Q: An aspartate on a loop of the target offers a negative charge in a site rich in hydrophobic side chains. The target is a DUF4907 domain-containing protein from Flavobacterium, and the binder is a nanobody.

Target sequence: MFLFVSCNKAESFKVQSLKTNSGWGYTISKDDKIIIKQTVIPVISDNKSFKTEKEALSVGNLVLQKLKDDLSPTVTKKDLFLLAIKT

Starting nanobody: QLQLQESGPGLVKPSETLSLTCTVSGGSVSSEDYYWGWIRQPPGKGLEWIGHIDSSIIAVYNPSLENRVTISVDTSKNQFSLKLSSVTAADTAVYYCARFSSRSWYRTYLDYRGQGTLVTVSS

Predicted complex (target, then binder):
């Protein structure tokens, strides 16, 4: 009834996959405006894109959760390991 | 002693890409404690945050500029850069590279900034 208004709320953050020249990345939008555009695997210095859309979205969803928790979007080597990101 | 030095062209033609580099000395762009980024001040106006990049190579951008901004880092040269595409006269400003500290993406605090460089967008 009044929770019906809650069912119409728009999510503040959204993650979407992004196709790159060498693989995959992701974007994060806040209120439909892009605030993060990640075209390379974070942490590693070789500027390679994610090999698969699924890997890109798994890291993108981690970053999205960090933003929702009012945390820095910073990713660590441990995060990549736990998400089984092939580097 | 930390120092930040902007370099790049002072004149850019409309529709082209504004490109600036910040050279960091007395600190490391790889530091996990800091964000590295850009602010600007158009003539007669206040400071505007452009974006910043963290040690994990994740850049966060001002939503009003999101489609035109790229910030990247070159750890081997201890530098970070700004590219702003499709410029217009509204992008004329003094551009500063800066170091920020924070625990969240929106509660960043300006810690140090360079001297600034004027970039004029004009035919």
């Amino acid at each position: 009834m009044f929770l019906f208004v809650s069912c119409n709320k728009a999510e503040s953050f959204k993650v979407q996959s992004l196709k790159t020249n060498s693989g995959w990345g992701y974007t994060i939008s806040k209120d439909d405006k892009i605030i993060i555009k990640q075209t390379v695997i974070p942490v590693i210095s070789d500027n390679k894109s994610f090999k698969t859309e699924k890997e890109a979205l798994s890291v993108g969803n981690l970053v999205l959760q960090k933003l929702k928790d009012d945390l820095s979007p910073t990713v660590t080597k441990k995060d990549l390991f736990l998400l089984a990101i092939k580097t | 002693q930390l120092q930040l030095q902007e370099s790049g062209p002072g004149l850019v033609k409309p529709s082209e890409t504004l490109s600036l580099t910040c050279t960091v000395s007395g600190g490391s762009v790889s530091s996990e404690d800091y964000y590295w980024g850009w602010i600007r001040q158009p003539p007669g106006k206040g400071l505007e945050w452009i974006g910043h990049i963290d040690s994990s190579i994740i850049a966060v951008y001002n939503p009003s500029l999101e489609n035109r901004v790229t910030i990247s880092v070159d750890t081997s040269k201890n530098q970070f850069s700004l590219k702003l595409s499709s410029v217009t006269a509204a992008d004329t400003a003094v551009y500063y590279c800066a170091r920020f500290s924070s625990r969240s993406w929106y509660r960043t605090y300006l810690d140090y900034r360079g001297q600034g460089t004027l970039v004029t967008v004009s035919s």

How do they meet?

A: The structures and binding effects here are all a model's predictions, presumably reasonable guesses but not measurements. Numbering is sequential along each chain, with no antibody scheme. That aspartate, target Asp70, pairs with Arg107 in the nanobody's third binding loop, CDR3. CDR2 lies against a target strand and nearby loops. Each step mutates the current lead, initially this nanobody.

Q: Do aspartate 33 to glycine and aspartate 54 to asparagine reduce the binder's affinity?

A: Yes, predicted affinity falls sharply. Asp33 in CDR1 has no stable contact, while Asp54 in CDR2 hydrogen-bonds to target Thr74. The variant has no reliable modelled position, and neither mutation can be blamed individually.

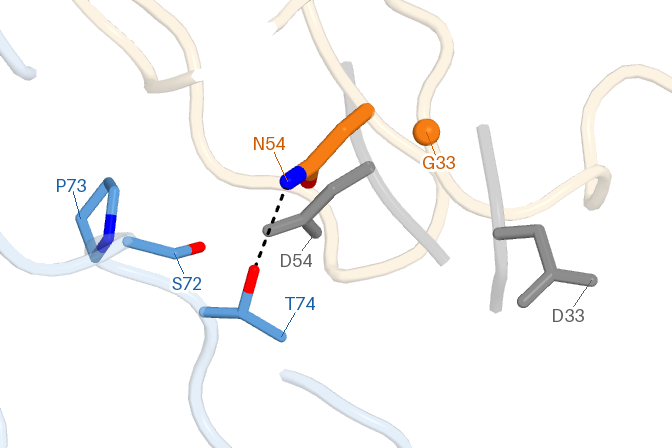
Aspartate 54 to asparagine and aspartate 33 to glycine, old side chains gray and new orange, with target Ser72, Pro73 and Thr74 blue. Here and below, any dashes link polar atoms that lie close in one sampled model; the text follows the consensus of the predictions, so the two can differ.

Q: What is expected from valine 60 to isoleucine with tryptophan 105 to tyrosine?

A: Binding is expected to be much impaired. Val60 in CDR2 rests on target Ile36, and Trp105 in CDR3 covers target Phe13, Lys30, Ile35 and Leu67. Resizing both may spoil the hydrophobic fit, though the new arrangement is uncertain.

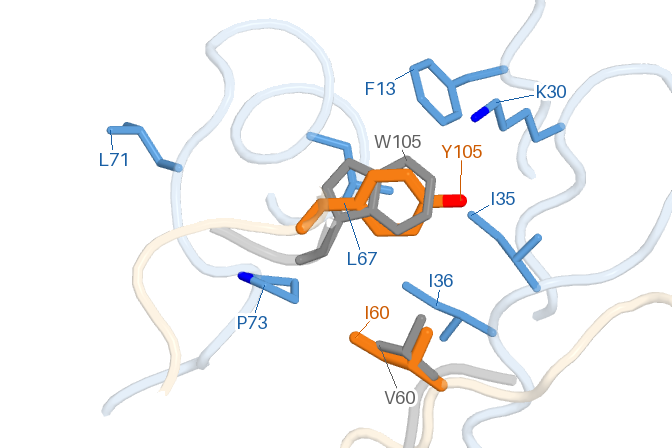
Tryptophan 105 to tyrosine and valine 60 to isoleucine, with target Phe13, Ile35, Ile36 and Leu67.

Q: What does aspartate 54 to asparagine do alongside serine 102 to isoleucine?

A: The pair severely impairs predicted binding. Ser102 in CDR3 has no lasting contact to lose. Asp54's bonds to target Thr74 may be disturbed, but there is no dependable complex to confirm that.

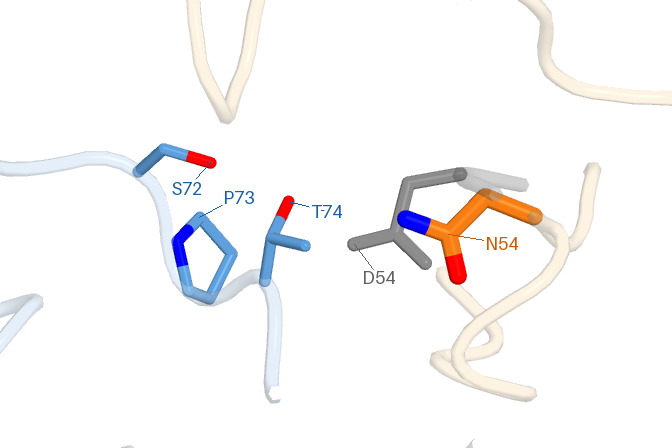
Aspartate 54 to asparagine, with target Ser72, Pro73 and Thr74.

Q: What is predicted for target engagement from tyrosine 35 to phenylalanine and serine 56 to tryptophan?

A: Probably far weaker engagement, with no clear docking. Phenylalanine lacks the hydroxyl of CDR1's Tyr35, which bonds to target Ser72. Ser56 in CDR2 bonds to the backbone of target Val43 and Val75, where tryptophan may be too bulky.

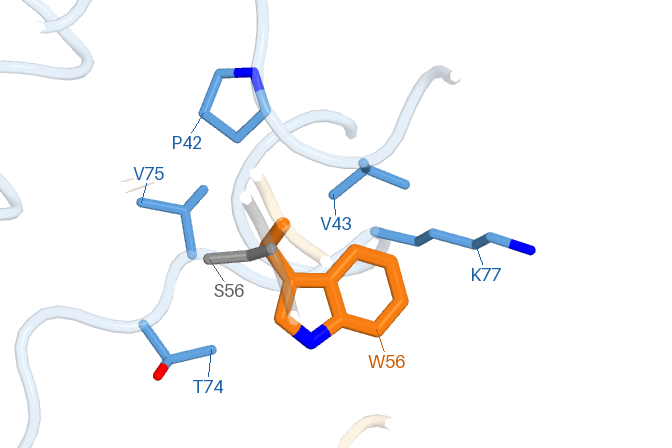
Serine 56 to tryptophan, with target Pro42, Val43, Thr74 and Val75.

Q: Is the isoleucine 58 to valine variant predicted to bind more weakly or more strongly?

A: Much more weakly, in the prediction. Ile58 in CDR2 nestles among target Ile36, Pro42, Pro73 and Val75. Valine is only one carbon smaller, yet the variant cannot be placed confidently, suggesting that this hydrophobic patch needs filling.

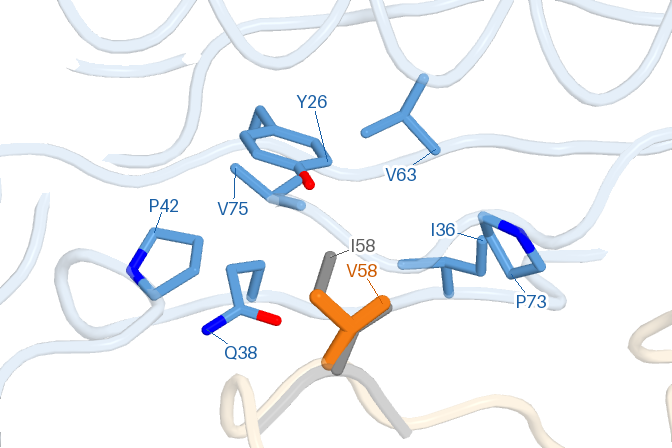
Isoleucine 58 to valine, with target Ile36, Pro42, Pro73 and Val75.

Q: Do arginine 103 to histidine and serine 104 to isoleucine reduce affinity?

A: Yes, greatly, in the prediction. In CDR3, Arg103 shares a backbone hydrogen bond with target Ser72, and Ser104 lies against target Asp70. A branched hydrocarbon may suit that charged neighbor poorly, although the variant's contacts are unresolved.

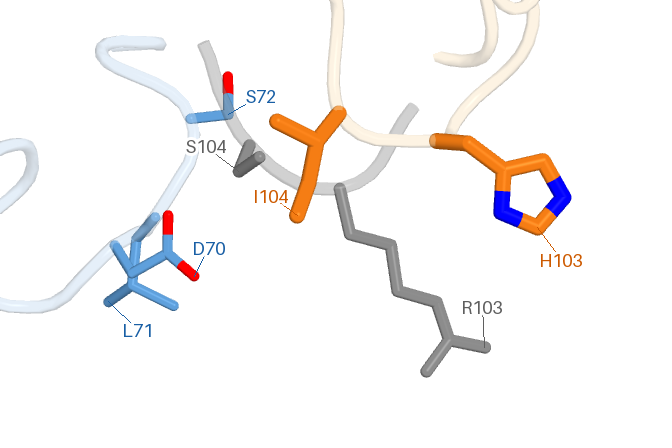
Serine 104 to isoleucine and arginine 103 to histidine, overlaid on the earlier pose, with target Asp70, Leu71 and Ser72.

Q: How should tryptophan 105 to tyrosine alone compare with the current lead?

A: Binding is expected to be far worse, so the starting nanobody stays. No trustworthy complex emerges. In these surroundings, the smaller ring may fail to replace tryptophan's broad contact with target Phe13, Lys30, Ile35 and Leu67.

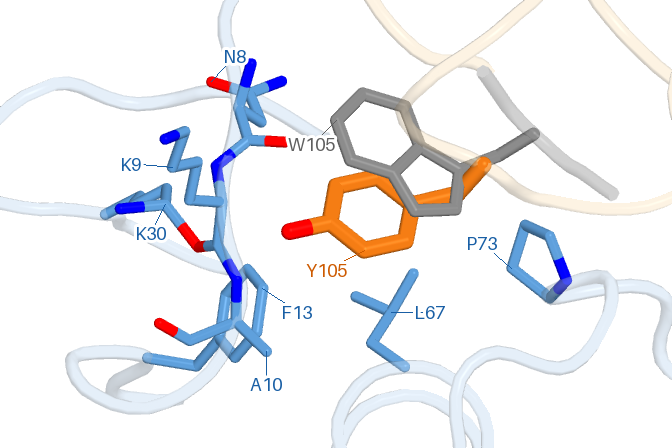
Tryptophan 105 to tyrosine, with target Phe13, Lys30 and Leu67.

Q: What do tyrosine 35 to glycine, serine 101 to leucine and tryptophan 105 to tyrosine do together?

A: They greatly enhance predicted binding, and this becomes the current lead. Neither Gly35 nor CDR3's Leu101 steadily touches the target, and the bond from position 35 to target Ser72 disappears. Tyr105 keeps tryptophan's partners except target Phe13. Binder Tyr106 now meets target Phe13 and Lys30, giving up its bond to Asp70. Binder Tyr61 gains packing against target Ile35, while binder Asp54 loses its bond to target Thr74's backbone.

Since Tyr105 alone fares badly, one or both companions may let CDR3 settle differently.

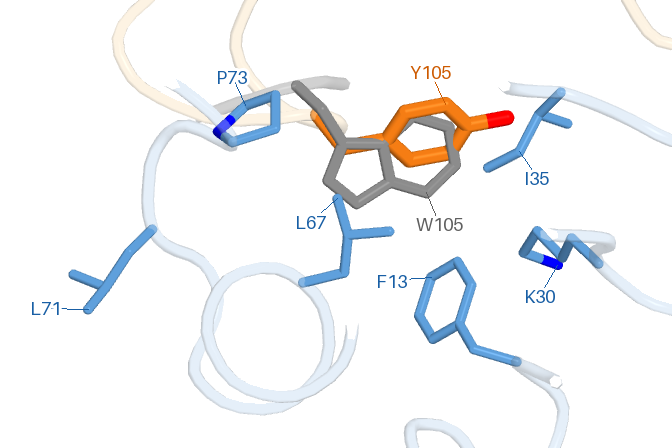
Tryptophan 105 to tyrosine, with target Phe13, Lys30, Ile35 and Leu67.

Q: What does serine 102 to isoleucine mean for predicted engagement?

A: Probably stronger engagement, and it is carried forward. Where serine has no steady contact, isoleucine grazes target Ser72 and Pro73. So light a touch hardly explains the gain; it may also steady CDR3.

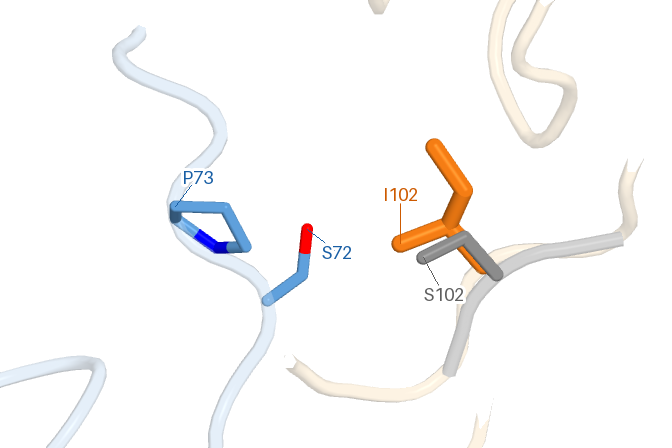
Serine 102 to isoleucine, with target Ser72 and Pro73.

Q: Would tyrosine 61 to proline make modelled binding weaker or stronger?

A: Weaker, most likely. Tyr61 in CDR2 pairs backbone to backbone with target Ile35. Proline touches target Ile34 and Ile35 but loses that bond, plausibly because it has no amide hydrogen. A new backbone bond between binder Ala59 and target Lys37 apparently cannot compensate.

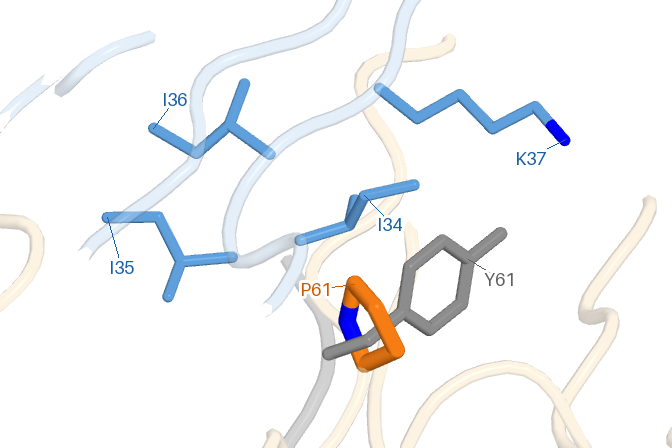
Tyrosine 61 to proline, with target Ile34 through Lys37.

Q: Do isoleucine 58 to methionine and serine 104 to aspartate reduce affinity?

A: Yes, computed affinity drops steeply, leaving no convincing pose. Flexible methionine may fit target Ile36, Pro42 and Val75 less snugly. Ser104 now hydrogen-bonds to target Asp70, which another aspartate could repel.

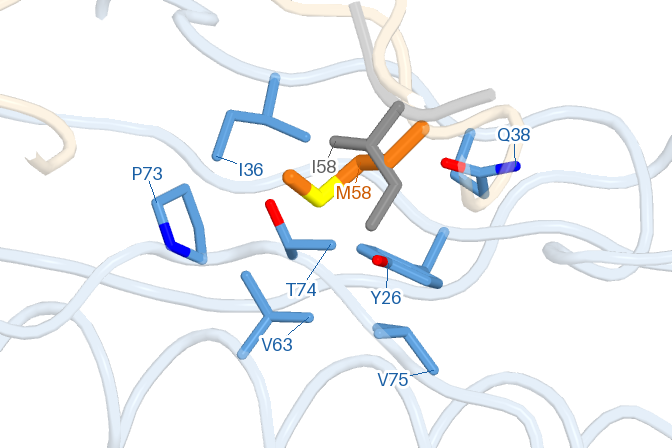
Isoleucine 58 to methionine, with target Tyr26, Ile36 and Val75.

Q: What is expected from arginine 103 to histidine, tyrosine 105 to aspartate and arginine 107 to histidine?

A: Predicted binding is far poorer, with the geometry unsettled. Aspartate puts charge where Tyr105 now covers target Phe13, Lys30, Ile35 and Leu67. Histidine, mostly neutral, is unlikely to preserve Arg107's salt bridge to target Asp70. Any of the three could contribute.

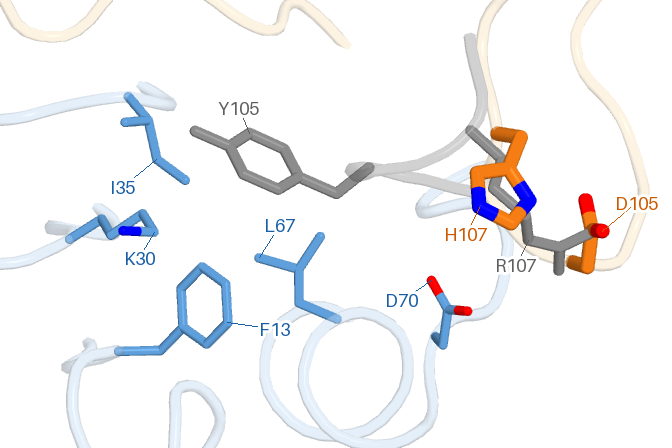
Tyrosine 105 to aspartate and arginine 107 to histidine, overlaid on the earlier pose, with target Phe13, Leu67 and Asp70.

Q: What does serine 56 to leucine do to binding?

A: It badly impairs modelled binding. Leucine keeps the backbone bond to target Val43 and touches target Val43, Thr74 and Thr76, but loses serine's hydrogen bond and packing with target Val75. Binder Ile58 also leaves target Ile36. A small polar side chain seems to fit best.

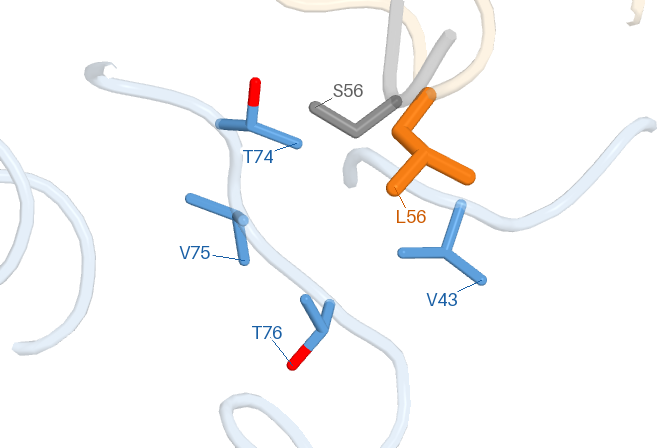
Serine 56 to leucine, with target Val43, Thr74, Val75 and Thr76.

Q: Is the variant with tyrosine 61 to tryptophan and serine 104 to threonine expected to bind more weakly or more strongly?

A: More weakly, according to the prediction. Tryptophan spreads across target Ile34 through Lys37, and threonine keeps serine's contacts. However, binder Arg103 loses its bond to target Ser72, and binder Tyr105 and Tyr106 lose target Lys30 and Phe13, respectively. Those CDR3 losses may outweigh the added contacts.

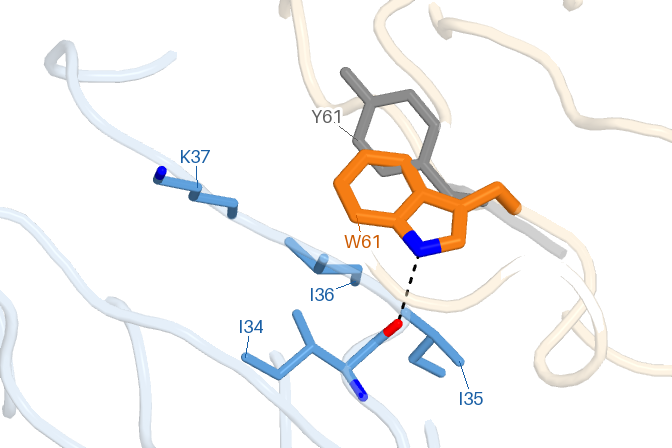
Tyrosine 61 to tryptophan, with target Ile34 through Lys37.

Q: Do aspartate 54 to asparagine and isoleucine 58 to tryptophan reduce affinity?

A: Yes, a large loss is predicted. Asp54 bonds to target Thr74, and Ile58 fits against target Ile36, Pro42 and Val75. Tryptophan may overfill that space, though no credible pose is available to show it.

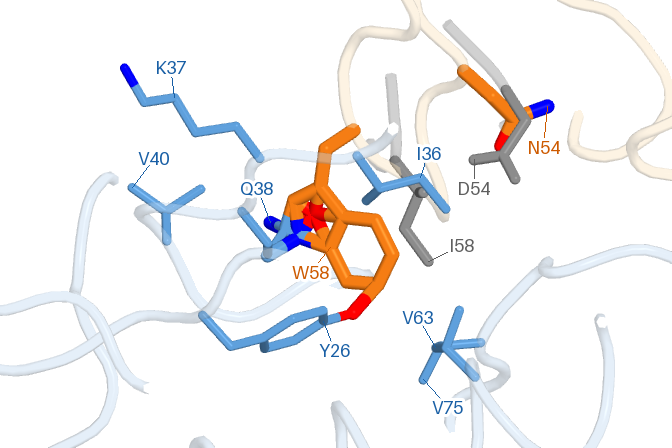
Isoleucine 58 to tryptophan and aspartate 54 to asparagine, with target Tyr26, Ile36 and Val75.

Q: How should isoleucine 102 to valine with arginine 107 to glutamine compare with the current lead?

A: Binding is expected to be impaired. Valine still brushes target Ser72 but no longer Pro73. Glutamine loses both arginine's salt bridge to target Asp70 and its bond to that residue's backbone, plausibly the larger cost.

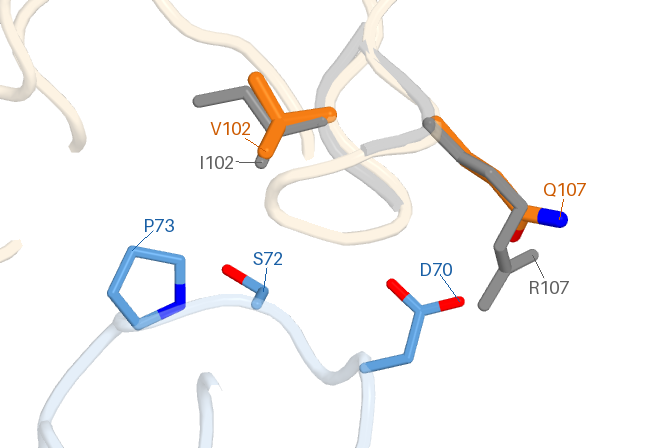
Arginine 107 to glutamine and isoleucine 102 to valine, with target Asp70, Ser72 and Pro73.

Q: What do serine 31 to threonine and aspartate 54 to asparagine do?

A: They enhance predicted binding, and both join the current lead. Position 31 in CDR1 has no stable contact either way. Asn54 trades target Thr74 for a hydrogen bond to target Pro73's backbone, which its amide can donate and a charged aspartate cannot. Binder Ser56 gains packing with target Thr74, and binder Ile57 with target Val43 and Ser45. Given the earlier Asn54 variants, its value apparently depends on the accompanying residues.

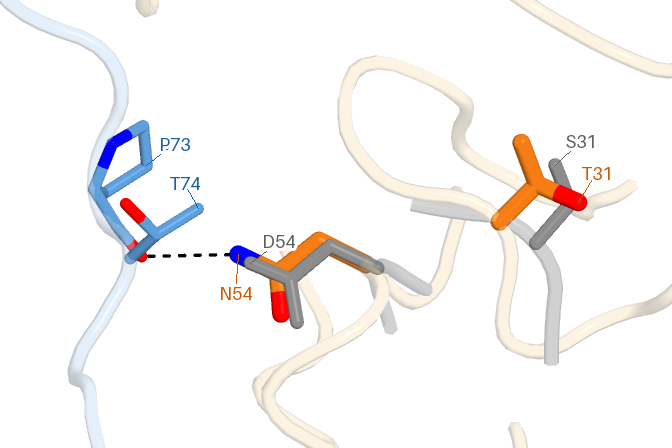
Aspartate 54 to asparagine and serine 31 to threonine, with target Pro73 and Thr74.

Q: What is predicted for engagement from isoleucine 57 to glycine and alanine 59 to isoleucine?

A: Probably much weaker engagement. In CDR2, glycine gives up Ile57's packing against target Val43 and Ser45 and its backbone bond to target Gln38. Ile59, like alanine, only skims target Ile35 through Gln38, seemingly offering little in return.

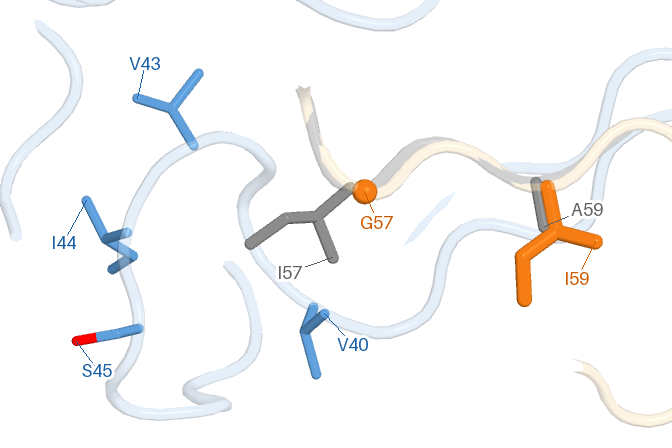
Isoleucine 57 to glycine and alanine 59 to isoleucine, with target Val40, Val43, Ile44 and Ser45.

Q: Would isoleucine 57 to glycine with leucine 110 to isoleucine make computed binding weaker or stronger?

A: Weaker, most likely. Position 110 in CDR3 has no persistent contact before or after, while Gly57 loses the same interactions again. That repetition points toward the glycine, without isolating it.

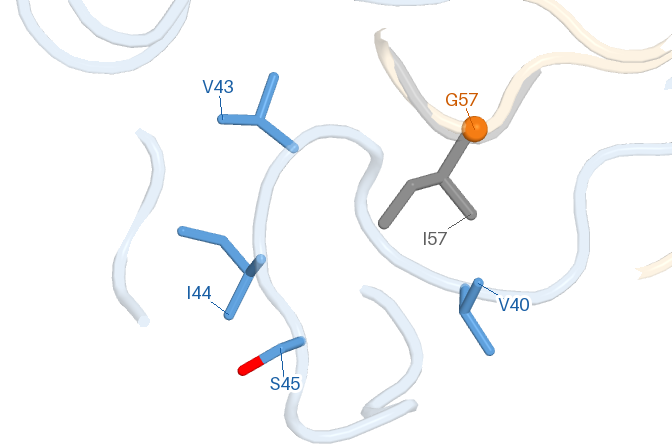
Isoleucine 57 to glycine, with target Val40, Val43, Ile44 and Ser45.

Q: Which design comes out best overall?

A: The one carrying Thr31, Gly35, Asn54, Leu101, Ile102 and Tyr105. It is predicted to bind far better than the start, with a confidently modelled interface.

Its sequence: QLQLQESGPGLVKPSETLSLTCTVSGGSVSTEDYGWGWIRQPPGKGLEWIGHINSSIIAVYNPSLENRVTISVDTSKNQFSLKLSSVTAADTAVYYCARFLIRSYYRTYLDYRGQGTLVTVSS

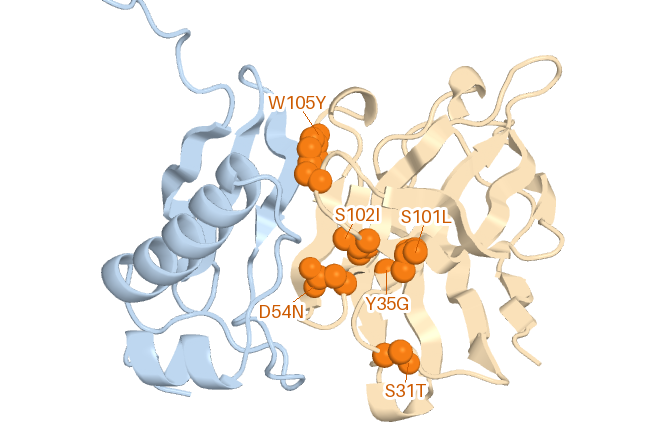
The whole final complex, target pale blue and binder pale orange, with side chains that differ from the start as orange spheres.

Q: What does this target want from a binder?

A: In CDR2, the predictions favor a small polar serine at 56, isoleucines at 57 and 58 for hydrophobic packing, and a Tyr61 backbone that pairs with target Ile35. In CDR3, they favor isoleucine at 102, Ser104 and positively charged Arg107 beside target Asp70, and aromatic rings at 105 and 106 over target Phe13 and Lys30. Some preferences are conditional: binder Tyr105 is favored in company with Gly35 and Leu101, and Asn54 with Thr31 on that later background.

The predictions argue against bulk at binder position 56, reshaping Ile58 and proline at 61. Less directly, from combined mutations, they discourage glycine at 57, negative charge at 104 or 105, and giving up Arg107's salt bridge.